# Side-chain edits in a minibinder against ribosomal protein bL9

The target is bL9, a protein of the large subunit of the bacterial ribosome.

Target sequence: MKVILLEPLENLGDVGQVVDVKPGYARNYLLPRGLAVLATESNLKALEARIRAQAKRLAERKAEAERLKEILENLTLTIPVRAGETKIYGSVTAKDIAEALSRQHGVTIDPKRLALEKPIKELGEYVLTYKPHPEVPIQLKVSVVAQE

The starting design is a 65-residue, three-helix minibinder: SSESYEEQVAETREVIKDDPELQRMLERIVRKMRGKLNPEQEVKLGIFLAAIFQIRAEQRAAAAQ

Predicted starting complex, target first:
């Protein structure tokens, strides 16, 4: 009886491996405990197609993040604010930065993925890390300037 | 563990959120494999878990109709 392993079994194989086992071992131990699934032709074809689709989707997400990196690292976002000498009236949040990017450059980011622990309260230049993908960190340059 | 693996597991949890048996099985595998894989192996596991649990969720939904 052929089964697809859902976890490594030392004397049998690794996760995702198709192995031939005694029918009693499959029916009484592996299948009921969720340690394997039947390696029918239908299950193998469906699994292969889903693995290929998932791998492609992950590659597309990474590629999209890399395109965004090229755009964002070649700009500086200028946010004019009302301010005194150095401190601003109010603050600049990650949401404000995301809205400014959308408005000024037509670029959409997720503010939850922008590393900003506290709202910006002073004029100046900032380099913030935006991480749209775990493997693609982006350095976003933000210039908070006094509004004229 | 790799951040890509963690994201795939989180997505898989969402796919099976209405199926407690599949949730239990997923979490058992995740717990057993914690700290035992290099980054390349984690990526492959994440892809595999996403694929197999989606198939199982679809099969269980079809069987319930």
């Amino acid at each position: 009886m052929k089964v697809i392993l859902l976890e490594p079994l030392e004397n049998l194989g690794d996760v995702g491996q198709v192995v031939d086992v005694k029918p009693g071992y499959a029916r009484n131990y592996l299948l009921p405990r969720g340690l394997a699934v039947l390696a029918t032709e239908s299950n193998l074809k469906a699994l292969e197609a889903r693995i290929r689709a998932q791998a492609k989707r992950l590659a597309e997400r990474k590629a999209e993040a890399e395109r965004l990196k090229e755009i964002l690292e070649n700009l500086t976002l200028t946010i004019p604010v009302r301010a005194g000498e150095t401190k601003i009236y109010g603050s600049v949040t990650a949401k404000d930065i995301a809205e400014a990017l959308s408005r000024q450059h037509g670029v959409t980011i997720d503010p939850k993925r922008l590393a900003l622990e506290k709202p910006i309260k002073e004029l100046g230049e900032y380099v913030l890390t935006y991480k749209p993908h775990p493997e693609v960190p982006i350095q976003l340059k933000v210039s908070v300037v006094a509004q004229e | 563990s790799s951040e890509s693996y963690e994201e795939q597991v989180a997505e898989t949890r969402e796919v099976i959120k209405d199926d407690p048996e599949l949730q239990r099985m997923l979490e058992r595998i995740v717990r057993k494999m914690r700290g035992k894989l290099n980054p390349e192996q984690e990526v492959k596991l994440g892809i595999f878990l996403a694929a197999i649990f989606q198939i199982r969720a679809e099969q269980r939904a079809a069987a319930a109709q």

The site on the target combines a nonpolar patch around I4, L6, V15 and V37 with a helix bearing L47, I51 and L58 among the charged R50, R57 and R61. The binder's helix 3 lies across both. Helix 2 meets the target loops around E7 and G34, and helix 1 reaches toward target P134.

All structures here are predicted, and every outcome is computed from their interfaces rather than measured.

## Round 1: E3F/I29K/Q54A

The prediction places E3F/I29K/Q54A far below the starting design. The original residues, one from each helix, touch target P134, L6 and R50 respectively, and the variant has no reliable pose. A charge beside nonpolar L6 or a lost hydrogen bond to R50 could be responsible, but the edits cannot be separated.

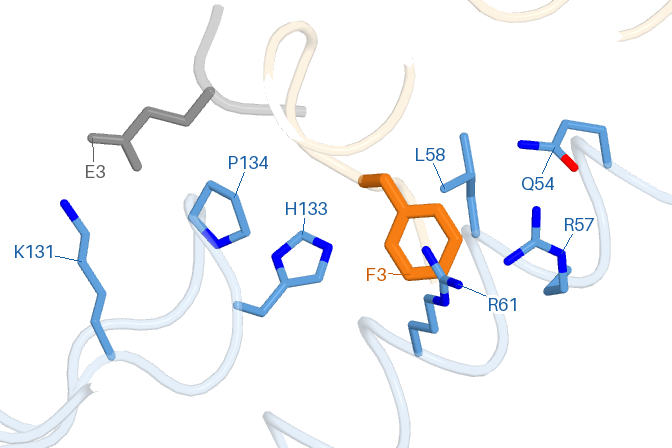
E3F laid onto the earlier pose, with the old side chain gray, the new one orange and target residues, including K131, H133 and P134, blue. Each close-up shows one of several predicted models, with close polar atoms joined by dashes; the text counts only contacts that most of the models share.

## Round 2: S4L

Following S4L, the target is predicted to be bound better than by the starting design. The helix 1 serine only grazes target L58 and P134, whereas leucine rests against H133 and P134. Covering these rings apparently outweighs the loss of binder Q8's hydrogen bond to target Q54 and binder E11's salt bridge to target R61. S4L is carried forward.

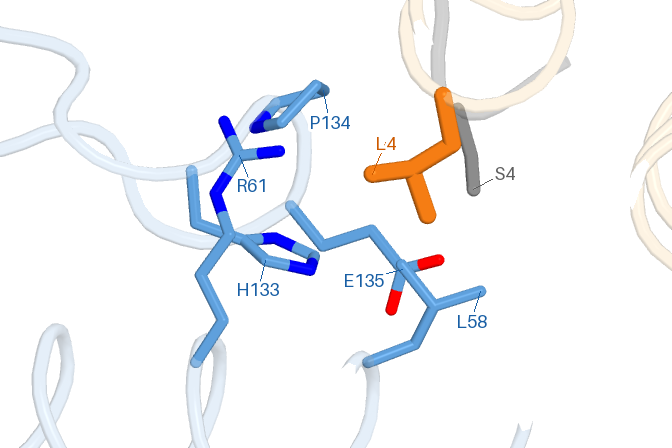
S4L beside target L58, H133 and P134.

## Round 3: A50F

The A50F variant is expected to engage the target more strongly than the best design so far. Both side chains contact target Q54 from helix 3, though the ring offers more surface. Hydrogen bonds also return from binder Q8 to target Q54 and from binder Q54 to target R50, so the benefit may be partly indirect. A50F is kept.

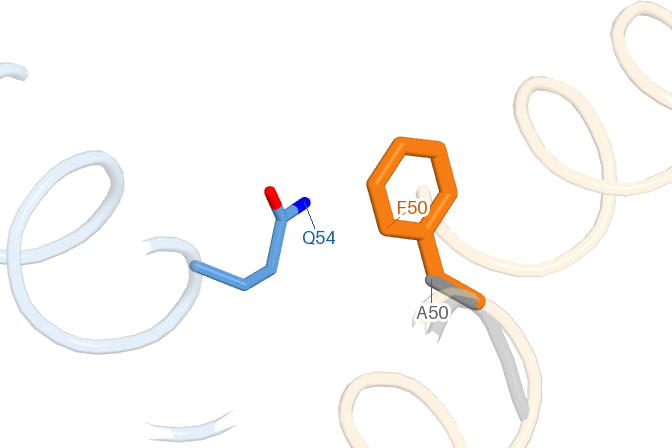
A50F beside target Q54.

## Round 4: Q8F/E11Y/L45P

Q8F/E11Y/L45P sharply lowers predicted affinity. The edits remove a hydrogen bond to target Q54, a salt bridge to R57 and a leucine resting on V15, and no dependable pose emerges. Proline may also disrupt helix 3.

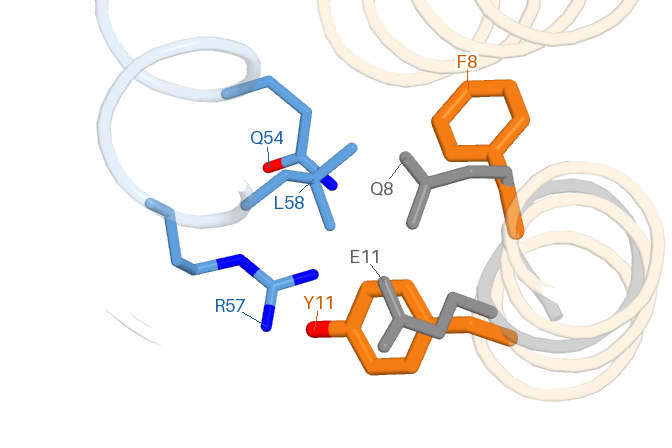
Q8F/E11Y laid onto the earlier pose, near target Q54, R57 and L58.

## Round 5: Q8I/M25I/Q59E

Put simply, Q8I/M25I/Q59E leaves modelled binding about as tight as before. Binder I8 still touches target L58 but cannot hydrogen-bond to target Q54. Binder I25 keeps the contact with target G34, while binder E59 loses the hydrogen bond to target N43. The changes seem minor or offsetting, and the variant is set aside.

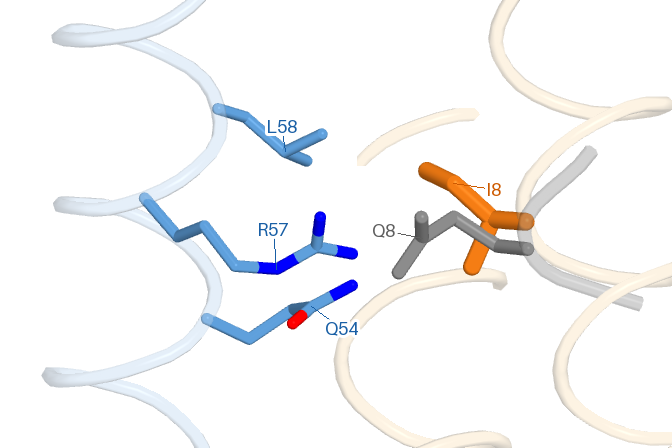
Q8I beside target Q54, R57 and L58.

## Round 6: E58D

Predicted engagement by the E58D variant is essentially unchanged. The shorter acid on helix 3 still pairs with target R50, suggesting that either length serves. The binder keeps E58.

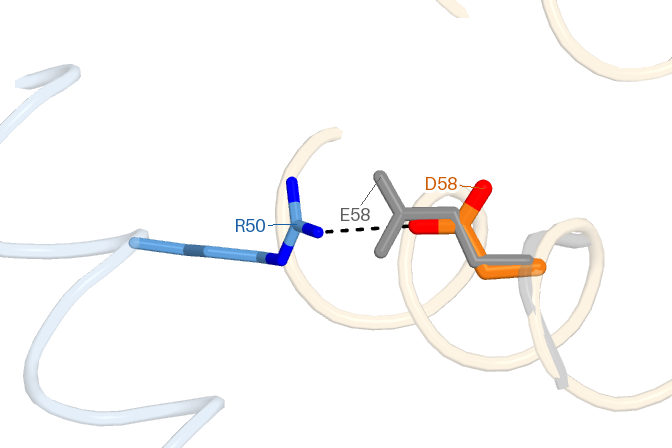
E58D beside target R50.

## Round 7: E3P/R28M/F48Y

The calculation ranks E3P/R28M/F48Y below the best design so far. Proline gives up a salt bridge to target K131. Methionine forfeits arginine's salt bridge to target E7 and its hydrogen bonds to the backbone of R33 and G34. The more polar tyrosine meets target I51 but leaves I4, L6 and L47. Any of these losses could contribute.

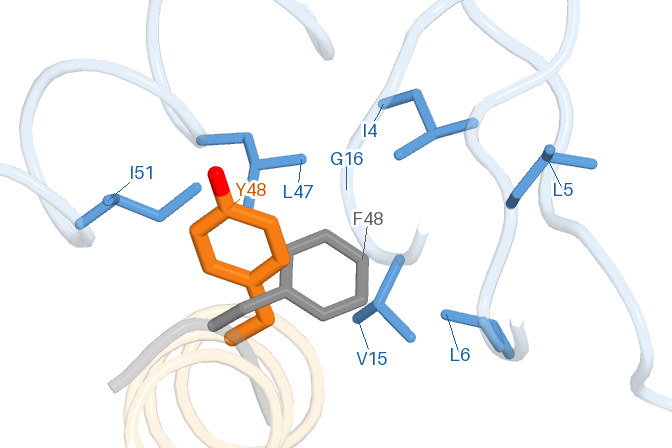
F48Y among target I4, L6, V15, G16, L47 and I51.

## Round 8: L4F/A51Y/R56S

After L4F/A51Y/R56S, the target is expected to be bound far more weakly. The binder shifts: F4 leaves the target's H133 and P134 for its Q54, Y51 hydrogen-bonds to target N43, and S56 hardly reaches target V37. Tyrosine may not fit where alanine sat against target R50 and I51, and the contacts gained in the new pose evidently do not compensate.

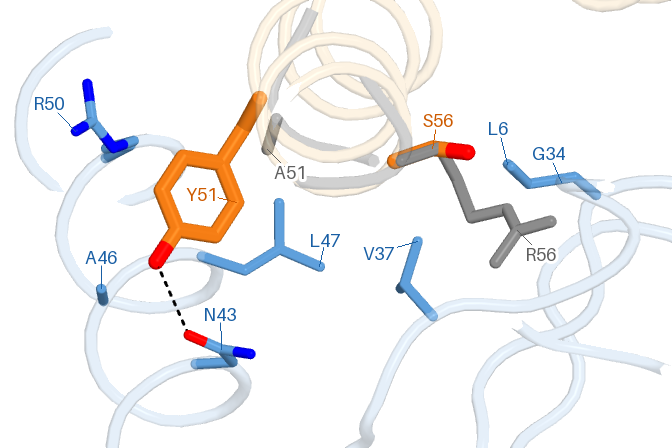
A51Y/R56S, with the old binder laid onto the new pose, near target V37, N43, L47 and R50.

## Round 9: L4F/R28M/L45F

In the model, the L4F/R28M/L45F variant engages the target far less strongly than the best design so far. Binder F4 retains target P134 but loses H133, and binder F45 touches target V15 as leucine did. Binder M28 again lacks arginine's polar contacts, a plausible cost that is not isolated here.

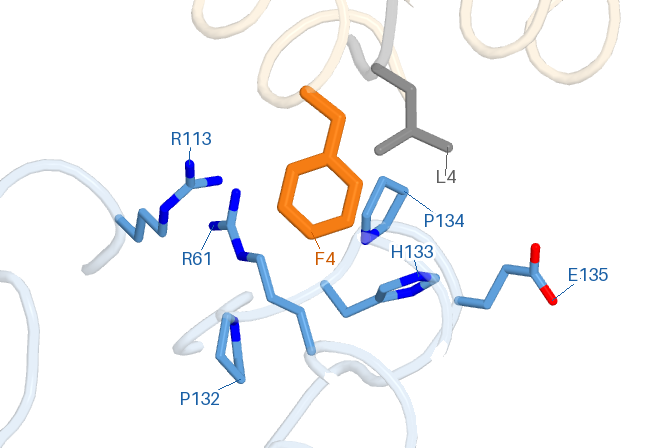
L4F beside target H133, P134 and E135.

## Round 10: I47M

The effect of I47M is to lower computed affinity. This helix 3 position still contacts target Q54, A55 and L58, but no longer I51. Branched isoleucine probably fits the target helix better than slender, flexible methionine.

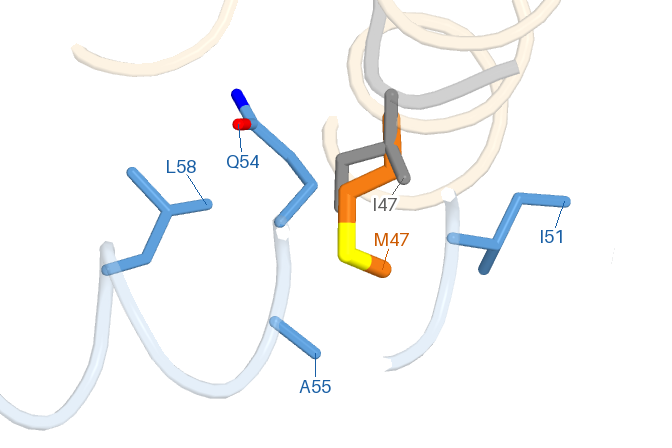
I47M against target I51, Q54, A55 and L58.

## Round 11: A51Y

In short, A51Y is predicted to make the binder hold far less tightly. Alanine sits against target R50 and I51, and with tyrosine no trustworthy pose is found. The helices seem to approach too closely for a large ring, which could also account for round 8.

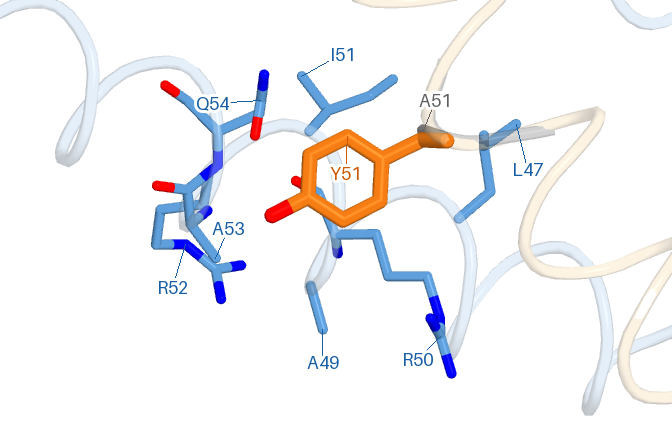
A51Y laid onto the earlier pose, near target R50, I51 and Q54.

## Round 12: F48V

Modelled engagement falls steeply with F48V. Phenylalanine reaches from helix 3 to target I4, L6, V15, G16 and L47, while the valine variant cannot be placed with confidence. Valine is nonpolar too, but presumably too short to fill this space.

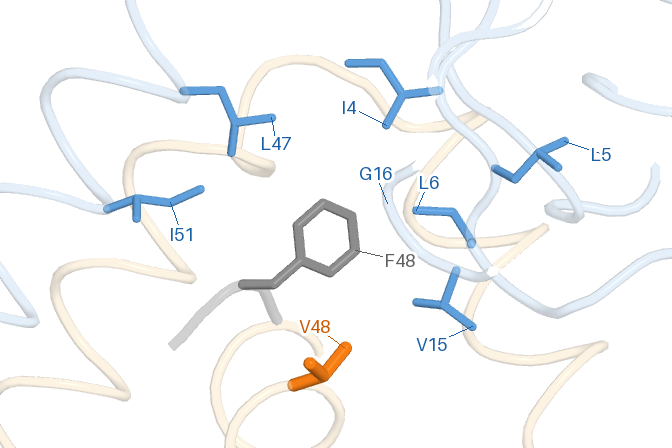
F48V laid onto the earlier pose, among target I4, L6, V15 and L47.

## Round 13: L4D

The prediction puts L4D below the best design so far. Leucine's packing against target H133 and P134 gives way to a negative charge near target E135. Lost packing and repulsion probably both count, even though binder E11 regains its salt bridge to target R61.

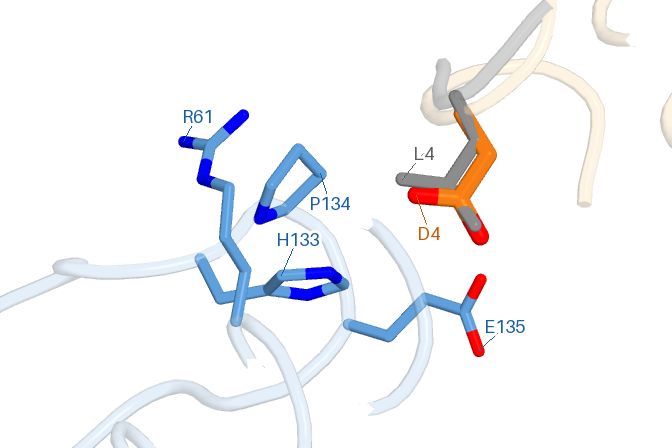
L4D near target H133, P134 and E135.

## Round 14: I52V

Following I52V, the target is expected to be bound about as well as before. Valine preserves this helix 3 position's contacts with target L6 and L47, although binder F48 loses touch with L47. A slightly smaller branched residue seems tolerated, but the binder retains I52.

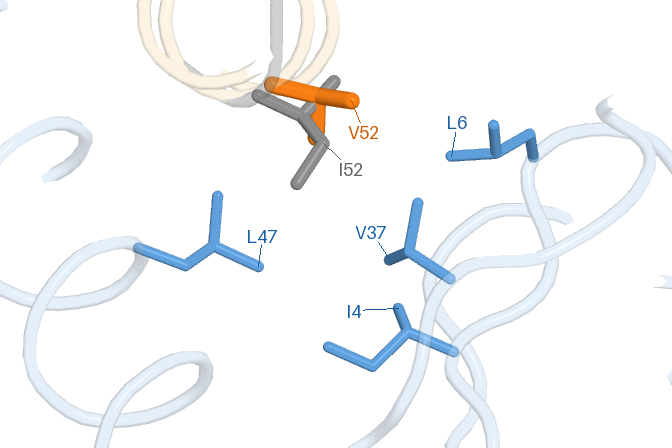
I52V beside target L6 and L47.

## Round 15: Q8Y/I47F/Q59S

The Q8Y/I47F/Q59S variant is predicted to bind far less strongly than the best design so far. The glutamines had hydrogen-bonded to target Q54 and N43, and the variant has no credible pose. Since round 5 replaces both without net cost, crowding of the new rings around target L58 is a likelier explanation, though unproven.

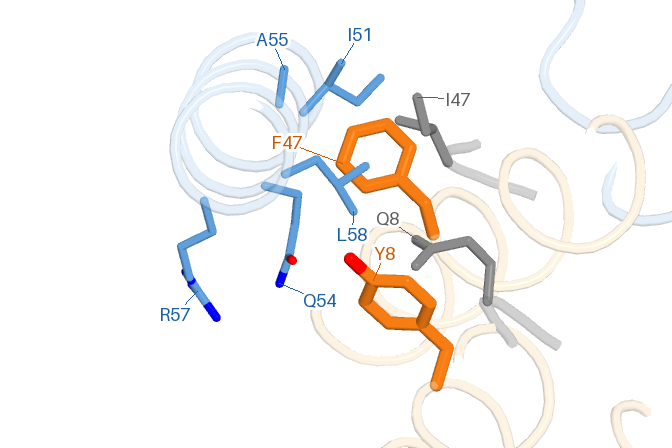
Q8Y/I47F near target I51, Q54, A55 and L58.

## Round 16: E3V/F50T/R56V

E3V/F50T/R56V keeps computed affinity about level. Binder V3 holds target P134 but loses the salt bridge to K131, while binder T50 and V56 only brush target Q54 and V37. The contacts do not explain why this costs so little, given round 3. The edits are not adopted.

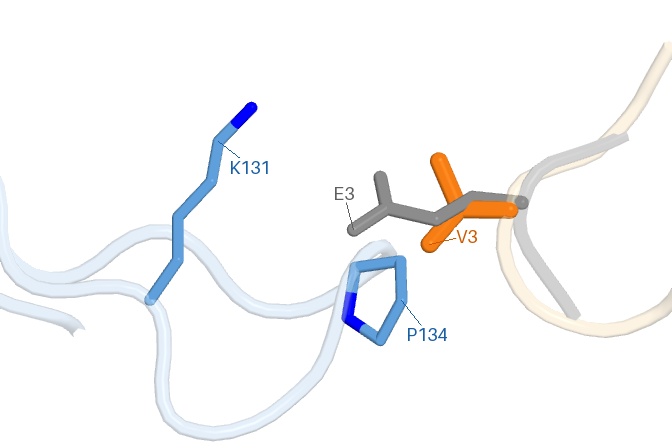
E3V beside target K131 and P134.

## Round 17: E6Q/M25I/R56M

Put plainly, E6Q/M25I/R56M tightens predicted binding. Binder position 6 has no lasting target contact before or after, and position 25 stays against target G34. Binder M56 adds target L6 to the contact arginine made with V37. Methionine suits this nonpolar patch, but no variant tests it alone. All three edits are kept.

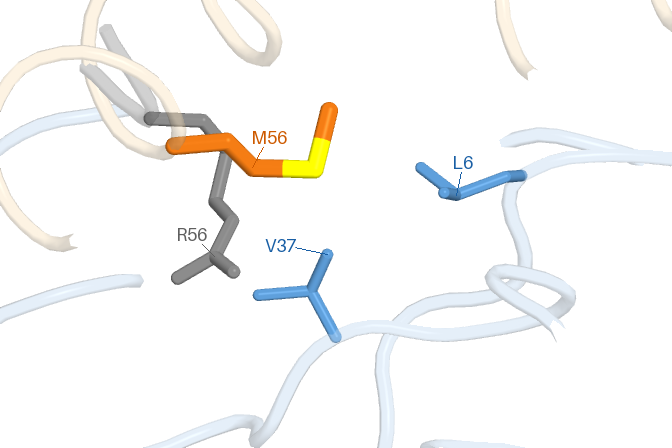
R56M beside target L6 and V37.

## The S4L/E6Q/M25I/A50F/R56M design

The best design overall ranks far above the start, and its interface is predicted with confidence.

Final sequence: SSELYQEQVAETREVIKDDPELQRILERIVRKMRGKLNPEQEVKLGIFLFAIFQIMAEQRAAAAQ

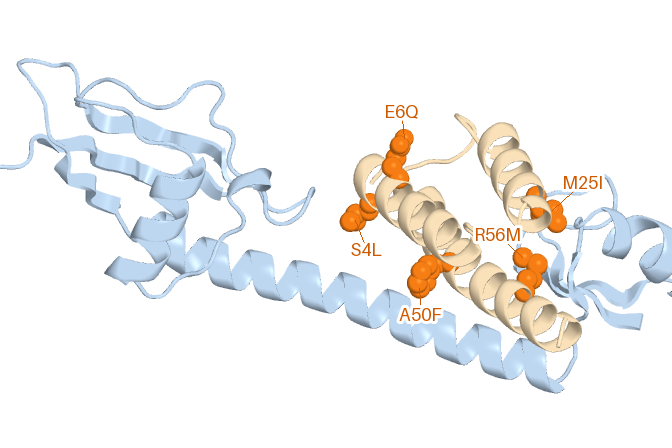
The final complex, with the target pale blue, the binder pale orange and the side chains that differ from the start as orange spheres.

## What bL9 asks of a binder

The predictions favor a closely fitted nonpolar face on binder helix 3: branched I47 and small A51 against the target helix, and aromatic F48 among target I4, L6 and V15. Binder position 52 accepts isoleucine or valine. Phenylalanine outranks alanine at 50 without appearing essential, and methionine at 56 belongs to the best combination.

At the edges, they favor leucine at binder position 4, against target H133 and P134, and accept either acid at 58, opposite target R50. Keeping binder R28 paired with target E7 also looks prudent, although the evidence comes only from combined edits.

They disfavor a bulky ring at 51, a short side chain at 48, methionine at 47 and an acid at 4. With less certainty, they also argue against proline within helix 3 and lysine at binder position 29, facing target L6.